Fitting an antibody Fv to a four helix bundle protein

The binder covers a mostly helical surface of a four helix bundle protein from Oscillatoriophycideae, where aromatic and aliphatic side chains lie among charged ones. Every structure and outcome described here is a model's prediction, not an experimental result.

The target sequence is: MPSNIAEGYGRQYKNEYIQFLHVALGSLRELDTQLIIAKQARLANETLLNPVINEVEEMQKIMVSTLNKIKS

The starting Fv is: VH: QITLKESGPTLVKPTQTLTLTCSFSGFSPSKNFYLDGWIRQPPGKALEWLALITSGGFKFHTTSLKTRLTISKDTSKNQVVLTMTNMDPVDTATYYCARSEYDREDLSLLTGIWGQGTTVTVSS VL: ELVLTQPPSVSAAPGQKVTISCSGSSSIDALAIVSWYQQLPGTAPKLLIYDGTKRASGIPDRFSGSKSGTSATLGITGLQTGDEADYYCGTRGLDPFLQVFGGGTELTVL

Predicted starting complex, target first:
């Protein structure tokens, strides 16, 4: 099942990354979730997925900083 | 300093596909996150955002035109390309490309770099 | 759907001050990240103000931005004939990868 495949970093990713994802809105949050699931399901080739995940993480940082400006 | 220039046909017939190219010149490999996008302006009317592509290749399109728009990026040519299908006379406009850069110190996304625009007329 | 509303036109004499308003179709917090653009006749838009109040590089301090409640405002003091242009507000809303523009305001310097 997906939880066994993701056990390498599933718990650490799950706690921190899922909390961060719940701050994000719209289609970006959904896309990031799909990328995380794909990485966890295909542990053999992180080198191909990591640049995409890094870009999504940058986009989420921009979303968070934008939300913070809106909330203040 | 980077400059942007739009190119493509100035006259297109209804139902045809429009392809516009934004060419970037000036050498500044940016380490910052940026967006390259397209905005159009019909004669005497307001600016309308169409689509954008991020530095990493993620794409966003205005909802009303999503099925007609494709945006892509050719990093080897320093170009961003917009394709718009099924052109109609109401799509007659000046088309601008623009770059938004993220300033990490200011935590701001600024659309400060615009091309000069290219006017596209859709007429039989 | 976010709609930004601007007055269609404003006018004032050289040396005077004008303000141009930009209001959202709903009470939205995205006015905190409003940008203002100047479009001189026959030219591309030029960024004046970002994040509601900050001037872009090279923009003189007679251009200012402010926000209050449901509205953002561009202020221009010491009007010059060269300020005759269309002015647009824009924002990204809650999704920083979308963009919405106001209808534009034609400034006439009489």
């Amino acid at each position: 099942m997906p939880s066994n495949i993701a056990e390498g970093y599933g718990r650490q990713y799950k706690n921190e990354y899922i909390q961060f994802l719940h701050v994000a809105l719209g289609s970006l949050r959904e896309l990031d979730t799909q990328l995380i699931i794909a990485k966890q399901a295909r542990l053999a080739n992180e080198t191909l997925l990591n640049p995409v995940i890094n870009e999504v993480e940058e986009m989420q940082k921009i979303m968070v900083s934008t939300l913070n400006k809106i909330k203040s | 300093q980077i400059t942007l220039k739009e190119s493509g046909p100035t006259l297109v017939k209804p139902t045809q596909t429009l392809t516009l190219t934004c060419s970037f010149s000036g050498f500044s490999p940016s380490k910052n996150f940026y967006l390259d996008g397209w905005i159009r302006q019909p004669p005497g009317k307001a600016l309308e955002w169409l689509a954008l592509i991020t530095s990493g290749g993620f794409k966003f399109h205005t909802t009303s035109l999503k099925t007609r728009l494709t945006i892509s990026k050719d990093t080897s040519k320093n170009q961003v390309v917009l394709t718009m299908t099924n052109m109609d006379p109401v799509d007659t406009a000046t088309y601008y490309c623009a770059r938004s850069e993220y300033d990490r110190e200011d935590l701001s996304l600024l659309t400060g770099i615009w091309g000069q625009g290219t006017t596209v007329t859709v007429s039989s | 759907e976010l709609v930004l509303t601007q007055p269609p036109s404003v006018s004032a004499a050289p040396g005077q001050k004008v303000t141009i308003s930009c209001s959202g179709s709903s009470s939205i917090d995205a006015l905190a990240i409003v940008s203002w653009y100047q479009q001189l006749p026959g030219t591309a838009p030029k960024l004046l103000i970002y994040d509601g109040t900050k001037r872009a590089s090279g923009i003189p301090d007679r251009f200012s931005g402010s926000k209050s409640g449901t509205s953002a405002t561009l202020g221009i003091t010491g009007l010059q004939t060269g300020d005759e242009a269309d002015y647009y507000c824009g924002t990204r809303g809650l999704d920083p990868f979308l963009q919405v523009f106001g209808g534009g305001t034609e400034l006439t310097v009489l």

Binder residues are marked VH or VL, and numbering runs sequentially along each chain, not by an antibody scheme. Each design is made from the best so far, called the incumbent, and compared with it. The first incumbent is the starting Fv, which cannot be placed on the target with confidence.

The first design carries VH L107G, in CDR-H3, and the predicted call is little change in binding. Glycine removes a branched hydrophobic side chain and frees the backbone, but neither version settles on the target, so there are no contacts to compare. The starting Fv remains the incumbent.

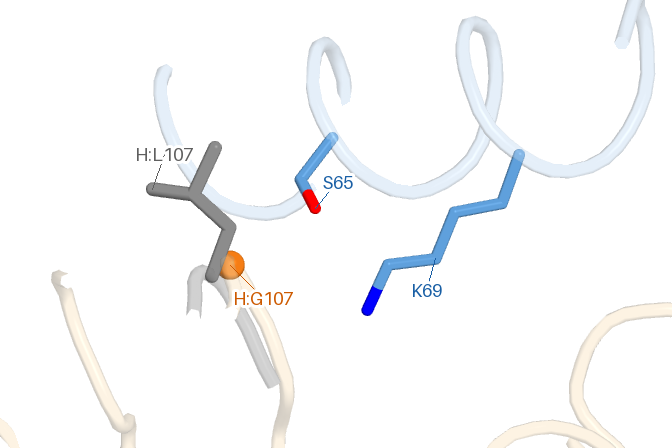
VH L107G is shown near target Ser65 and Lys69, with the old binder laid onto the new pose, the old side chain gray, the new residue orange and target residues blue. Dashes in these pictures mark polar contacts in a single prediction; the text counts only contacts that most of the models share.

All told, the design combining VH G56N and F58R in CDR-H2 with VL D29S in CDR-L1 is predicted to bind more weakly. It restricts a flexible position, trades an aromatic ring for a positive charge and removes a negative one. With no reliable pose before or after, the loss cannot be traced to any one swap. All are dropped.

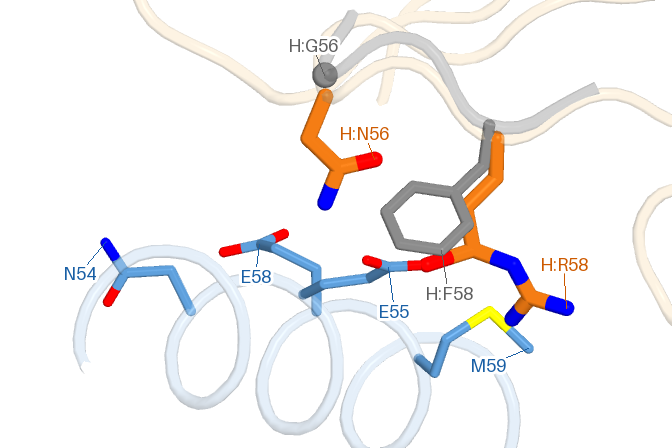
VH F58R and G56N are shown with target Asn54, Glu55, Glu58 and Met59, the old binder laid onto the new pose.

Incorporating VL I28D, in CDR-L1, is expected to boost affinity. The Fv now takes a definite pose, yet VL Asp28 makes no lasting contact with the target, so direct contacts do not explain the gain. Replacing a hydrophobic side chain with a small charged one may favor a different loop shape. This design becomes the incumbent.

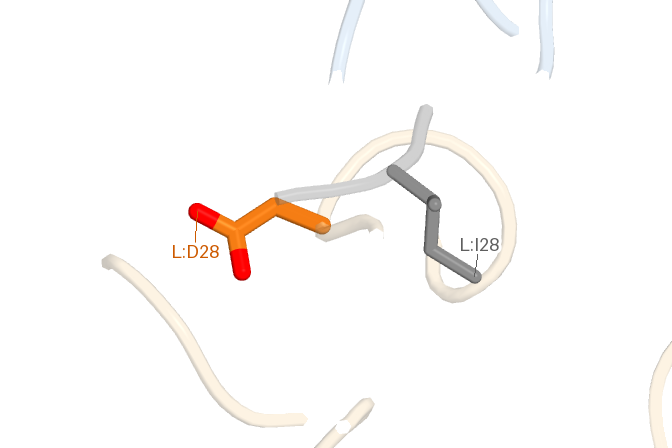
VL I28D is shown with the old binder laid onto the new pose and no target residue near enough to draw.

The VL D29N design, changing the next residue along, is predicted to bind less avidly than the incumbent. VL Asp29 rests against target Lys14, Ile18 and Ile70. Asparagine keeps Lys14 and Ile70 but loses Ile18, the pose shifts, and VL Pro96 leaves target Ala24. The two side chains are similar in size, so the negative charge beside Lys14 is plausibly what matters. Aspartate stays.

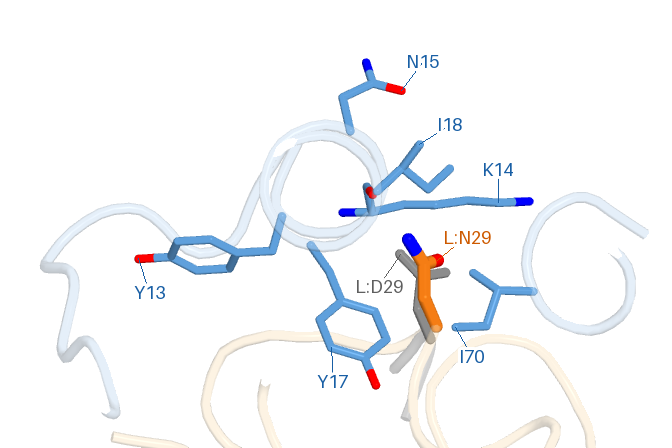
VL D29N is shown among target Tyr13, Lys14, Asn15, Tyr17, Ile18 and Ile70.

With VH F33Y, in CDR-H1, the binder is expected to rank below the incumbent. VH Phe33 nestles against target Glu55, Glu58, Met59 and Ile62, whereas the tyrosine version has no dependable pose. Tyrosine adds only a hydroxyl, which suggests that this spot lacks either room or a suitable partner for it. The swap is discarded.

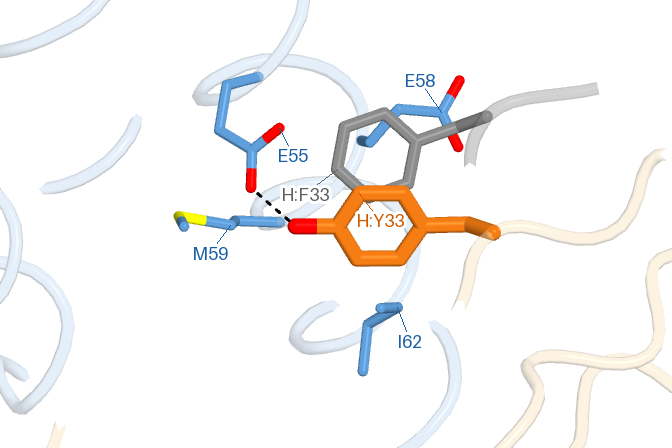
VH F33Y is shown with target Glu55, Glu58, Met59 and Ile62.

Next comes VL D29N paired with VL L94D in CDR-L3, and the prediction is reduced binding. In the incumbent, VL Leu94 lies against target Tyr17 and Phe20 while VL Asp29 meets Lys14, Ile18 and Ile70. After the swaps, placement becomes uncertain. A carboxylate is generally a poor partner for aromatic faces, but D29N already loses ground alone, so the share due to L94D is unknown. Neither is kept.

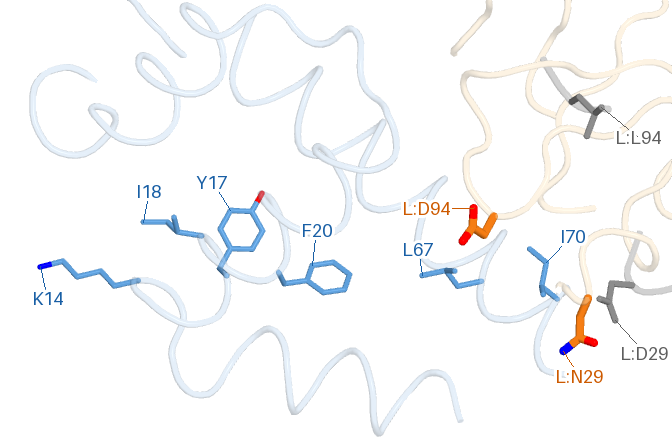
VL D29N and L94D are shown with target Lys14, Tyr17, Ile18, Phe20, Leu67 and Ile70.

Taken together, VH Y102L and VL F97A give weaker predicted binding. VH Tyr102, in CDR-H3, touches target Ile62, and VL Phe97, in CDR-L3, covers Met59, Ile62 and Met63. Without these rings the Fv finds no clear pose. Smaller side chains probably cover this hydrophobic patch less well, although their separate effects are unknown. The incumbent stands.

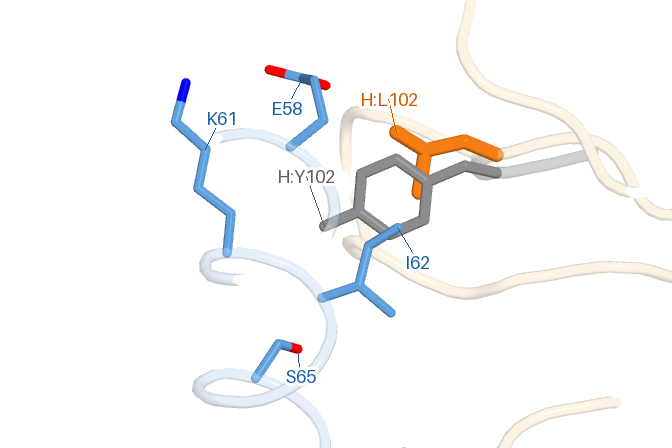
VH Y102L is shown with target Glu58, Lys61, Ile62 and Ser65.

Incorporating VH S55R in CDR-H2 with VL R92Y and G93Y in CDR-L3 is expected to reduce affinity sharply. Beforehand, VH Ser55 forms backbone and side-chain hydrogen bonds with target Glu55. VL Arg92 makes a backbone hydrogen bond with target Tyr17 and also bonds to Thr66, while VL Gly93 just grazes Tyr17. No trustworthy pose survives the swaps. Crowding and lost hydrogen bonds are both plausible causes, and the whole set is dropped.

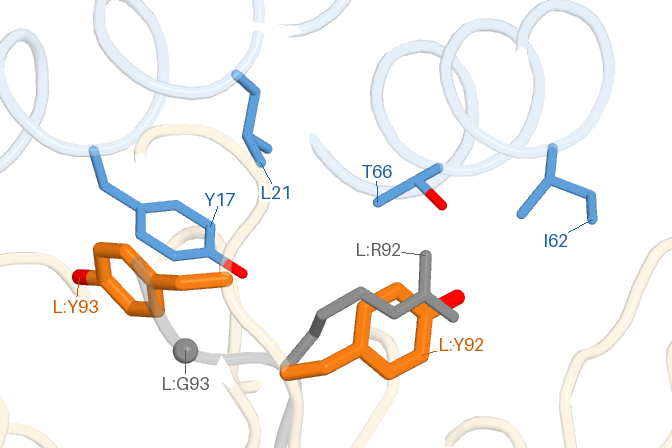
VL R92Y and G93Y are shown with target Tyr17, Leu21, Ile62 and Thr66, the variant laid onto the earlier pose.

The design with VH S55T and F60V, both in CDR-H2, is predicted to bind far less avidly than the incumbent. It alters the serine bonded to target Glu55 and the ring lying against Met59, and it cannot be placed reliably. Threonine's branch may crowd the loop, or valine may fall short of Met59, but this pair cannot distinguish those explanations. Neither swap carries forward.

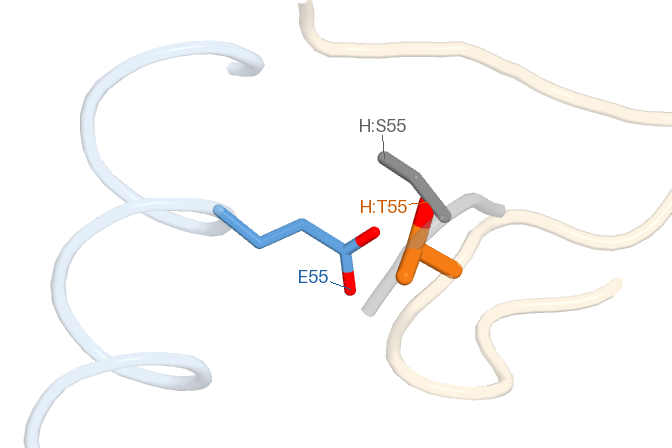
VH S55T is shown beside target Glu55.

With VH F58I alone, the binder is expected to rank far below the incumbent. VH Phe58 reaches from CDR-H2 into a largely hydrophobic site formed by target Leu31, Val52, Glu55, Val56 and Met59. With isoleucine, the pose is no longer well defined. Hydrophobicity alone seems insufficient here, and the reach and flat shape of the ring probably matter. Phenylalanine stays.

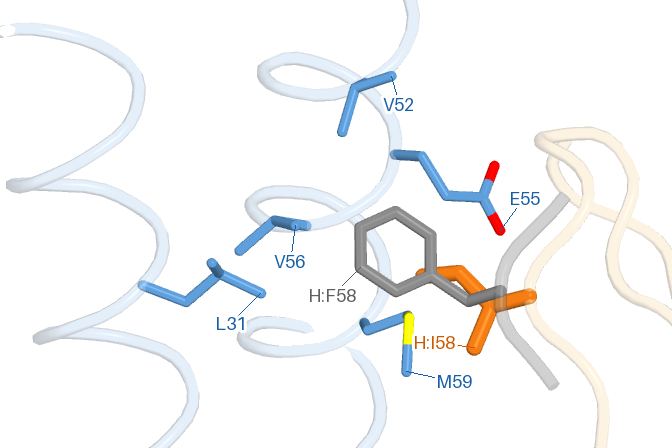
VH F58I is shown with target Leu31, Val52, Glu55, Val56 and Met59.

For VH G56T, in the same loop, the predicted call is enhanced binding. Glycine offers only a backbone hydrogen bond to target Glu55. Threonine keeps it, adds a side-chain hydrogen bond, and fits against Pro51, Val52 and Glu55. Its hydroxyl and methyl groups appear to suit this partly polar, partly hydrophobic spot, outweighing the contacts lost between VH Phe58 and target Glu55 and between VL Pro96 and target Ala24. This is the new incumbent.

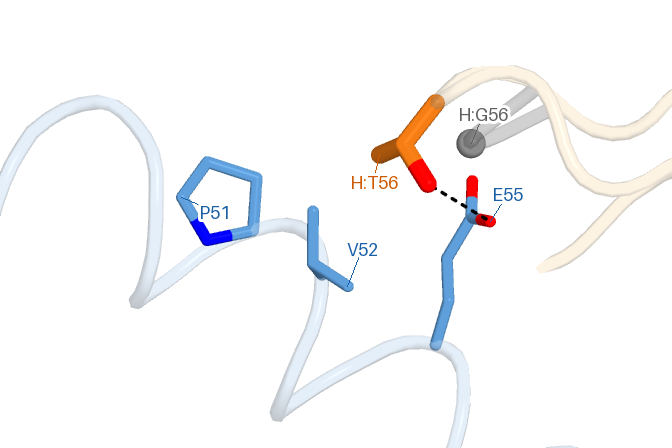
VH G56T is shown with target Pro51, Val52 and Glu55.

Overall, the design pairing VH T54S in CDR-H2 with VL L94G is predicted to bind more strongly. Serine preserves threonine's hydrogen bond to target Glu55, while glycine only brushes Tyr17 and Phe20, where leucine sat snugly. Nearby, VL Asp95 gains a backbone hydrogen bond with target Tyr17, and VL Pro96 meets Phe20. VL Asp29 and Arg92 lose their packing against target Ile18 and Thr66, respectively. Glycine may let CDR-L3 settle differently, but neither swap is tested alone. Both enter the incumbent.

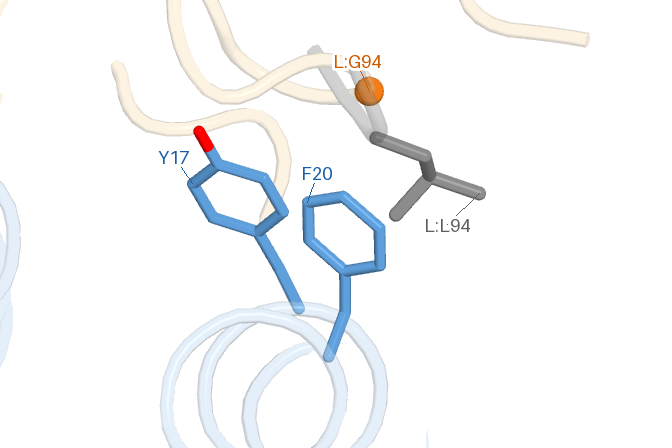
VL L94G is shown with target Tyr17 and Phe20.

Incorporating VH S55L is expected to leave affinity about the same. In this incumbent, VH Ser55 holds target Glu55 only through a backbone hydrogen bond, and leucine does likewise, which may explain the tolerance. The earlier arginine and threonine swaps came with other changes and in a different background, so they do not establish a need for serine. The incumbent is unchanged.

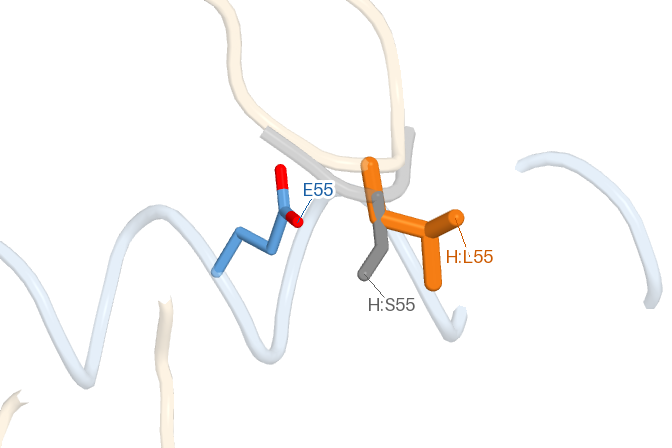
VH S55L is shown beside target Glu55.

The design combining VH S55L and L107G with VL Q99D is predicted to bind more avidly than the incumbent. VH Leu55 retains the backbone bond to target Glu55. VH Gly107 keeps leucine's backbone bond to target Lys69 and adds one to Ser65. VL position 99, in CDR-L3, has no persistent contact before or after. Elsewhere, VH Asp106 gains a backbone bond to target Lys69 and VH Phe58 regains Glu55, although VL Arg92 now brings its positive charge close to Lys69. A closer CDR-H3 fit is a reasonable inference, but no single swap can take the credit: each VH swap was neutral alone, L107G in the starting Fv. All three are kept.

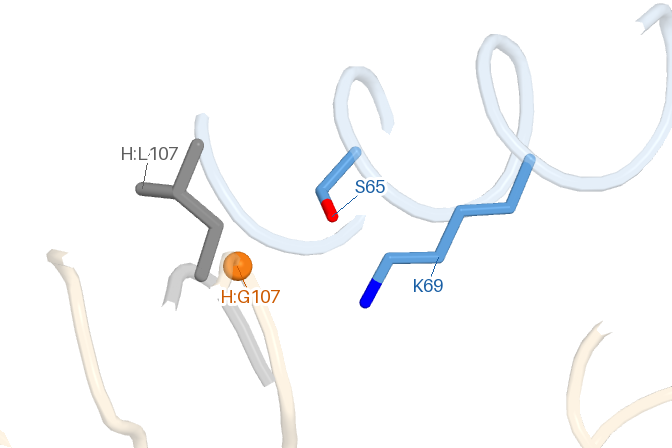
VH L107G is shown with target Ser65 and Lys69.

With VH S54N, the binder is expected to rank far below the incumbent. Like serine, asparagine hydrogen bonds to target Glu55, but neighboring VH Leu55 loses its backbone bond to that residue. Serine and threonine both hold a hydroxyl close to the backbone, and the longer amide may disturb how the loop wraps the glutamate. Serine stays.

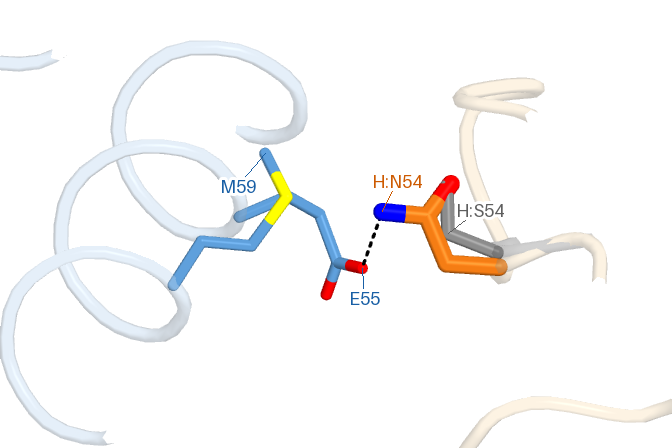
VH S54N is shown with target Glu55 and Met59.

The best design overall therefore carries VH T54S, S55L, G56T and L107G with VL I28D, L94G and Q99D. It is predicted to bind far better than the start, and its interface is modelled with confidence.

Its sequence is: VH: QITLKESGPTLVKPTQTLTLTCSFSGFSPSKNFYLDGWIRQPPGKALEWLALISLTGFKFHTTSLKTRLTISKDTSKNQVVLTMTNMDPVDTATYYCARSEYDREDGSLLTGIWGQGTTVTVSS VL: ELVLTQPPSVSAAPGQKVTISCSGSSSDDALAIVSWYQQLPGTAPKLLIYDGTKRASGIPDRFSGSKSGTSATLGITGLQTGDEADYYCGTRGGDPFLDVFGGGTELTVL

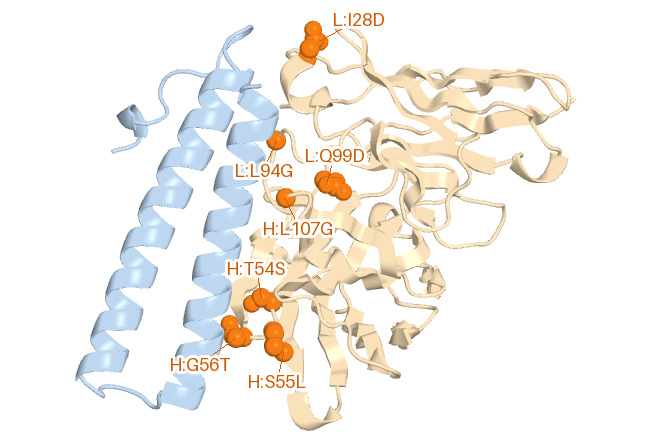
The whole final complex is shown with the target pale blue, the binder pale orange and side chains that differ from the start as orange spheres.

The predictions favor aromatic cover for the hydrophobic stretch around target Met59 and Ile62, supplied by VH Phe33, Phe58 and Tyr102 and VL Phe97. Around target Glu55, they favor short hydroxyl side chains at VH 54 and 56, with a backbone bond from VH 55, which can be serine or leucine. Glycines at VH 107 and VL 94 accompany added backbone bonds to target Ser65, Lys69 and Tyr17, though their gains come only in combinations. VL Arg92 supplies hydrogen bonds, and VL Pro96 covers target Tyr17 and Phe20. Opposite charges complete the final interface, with VL Asp29, VL Asp51 and VH Arg104 forming salt bridges to target Lys14, Lys69 and Glu58, respectively; only the first of these positions is tested. Aspartate is also favored over isoleucine at VL 28, despite making no steady contact.

The clearest things to avoid, by these predictions, are isoleucine in place of the ring at VH 58, an amide at VH 54, an added hydroxyl at VH 33 and loss of the negative charge at VL 29.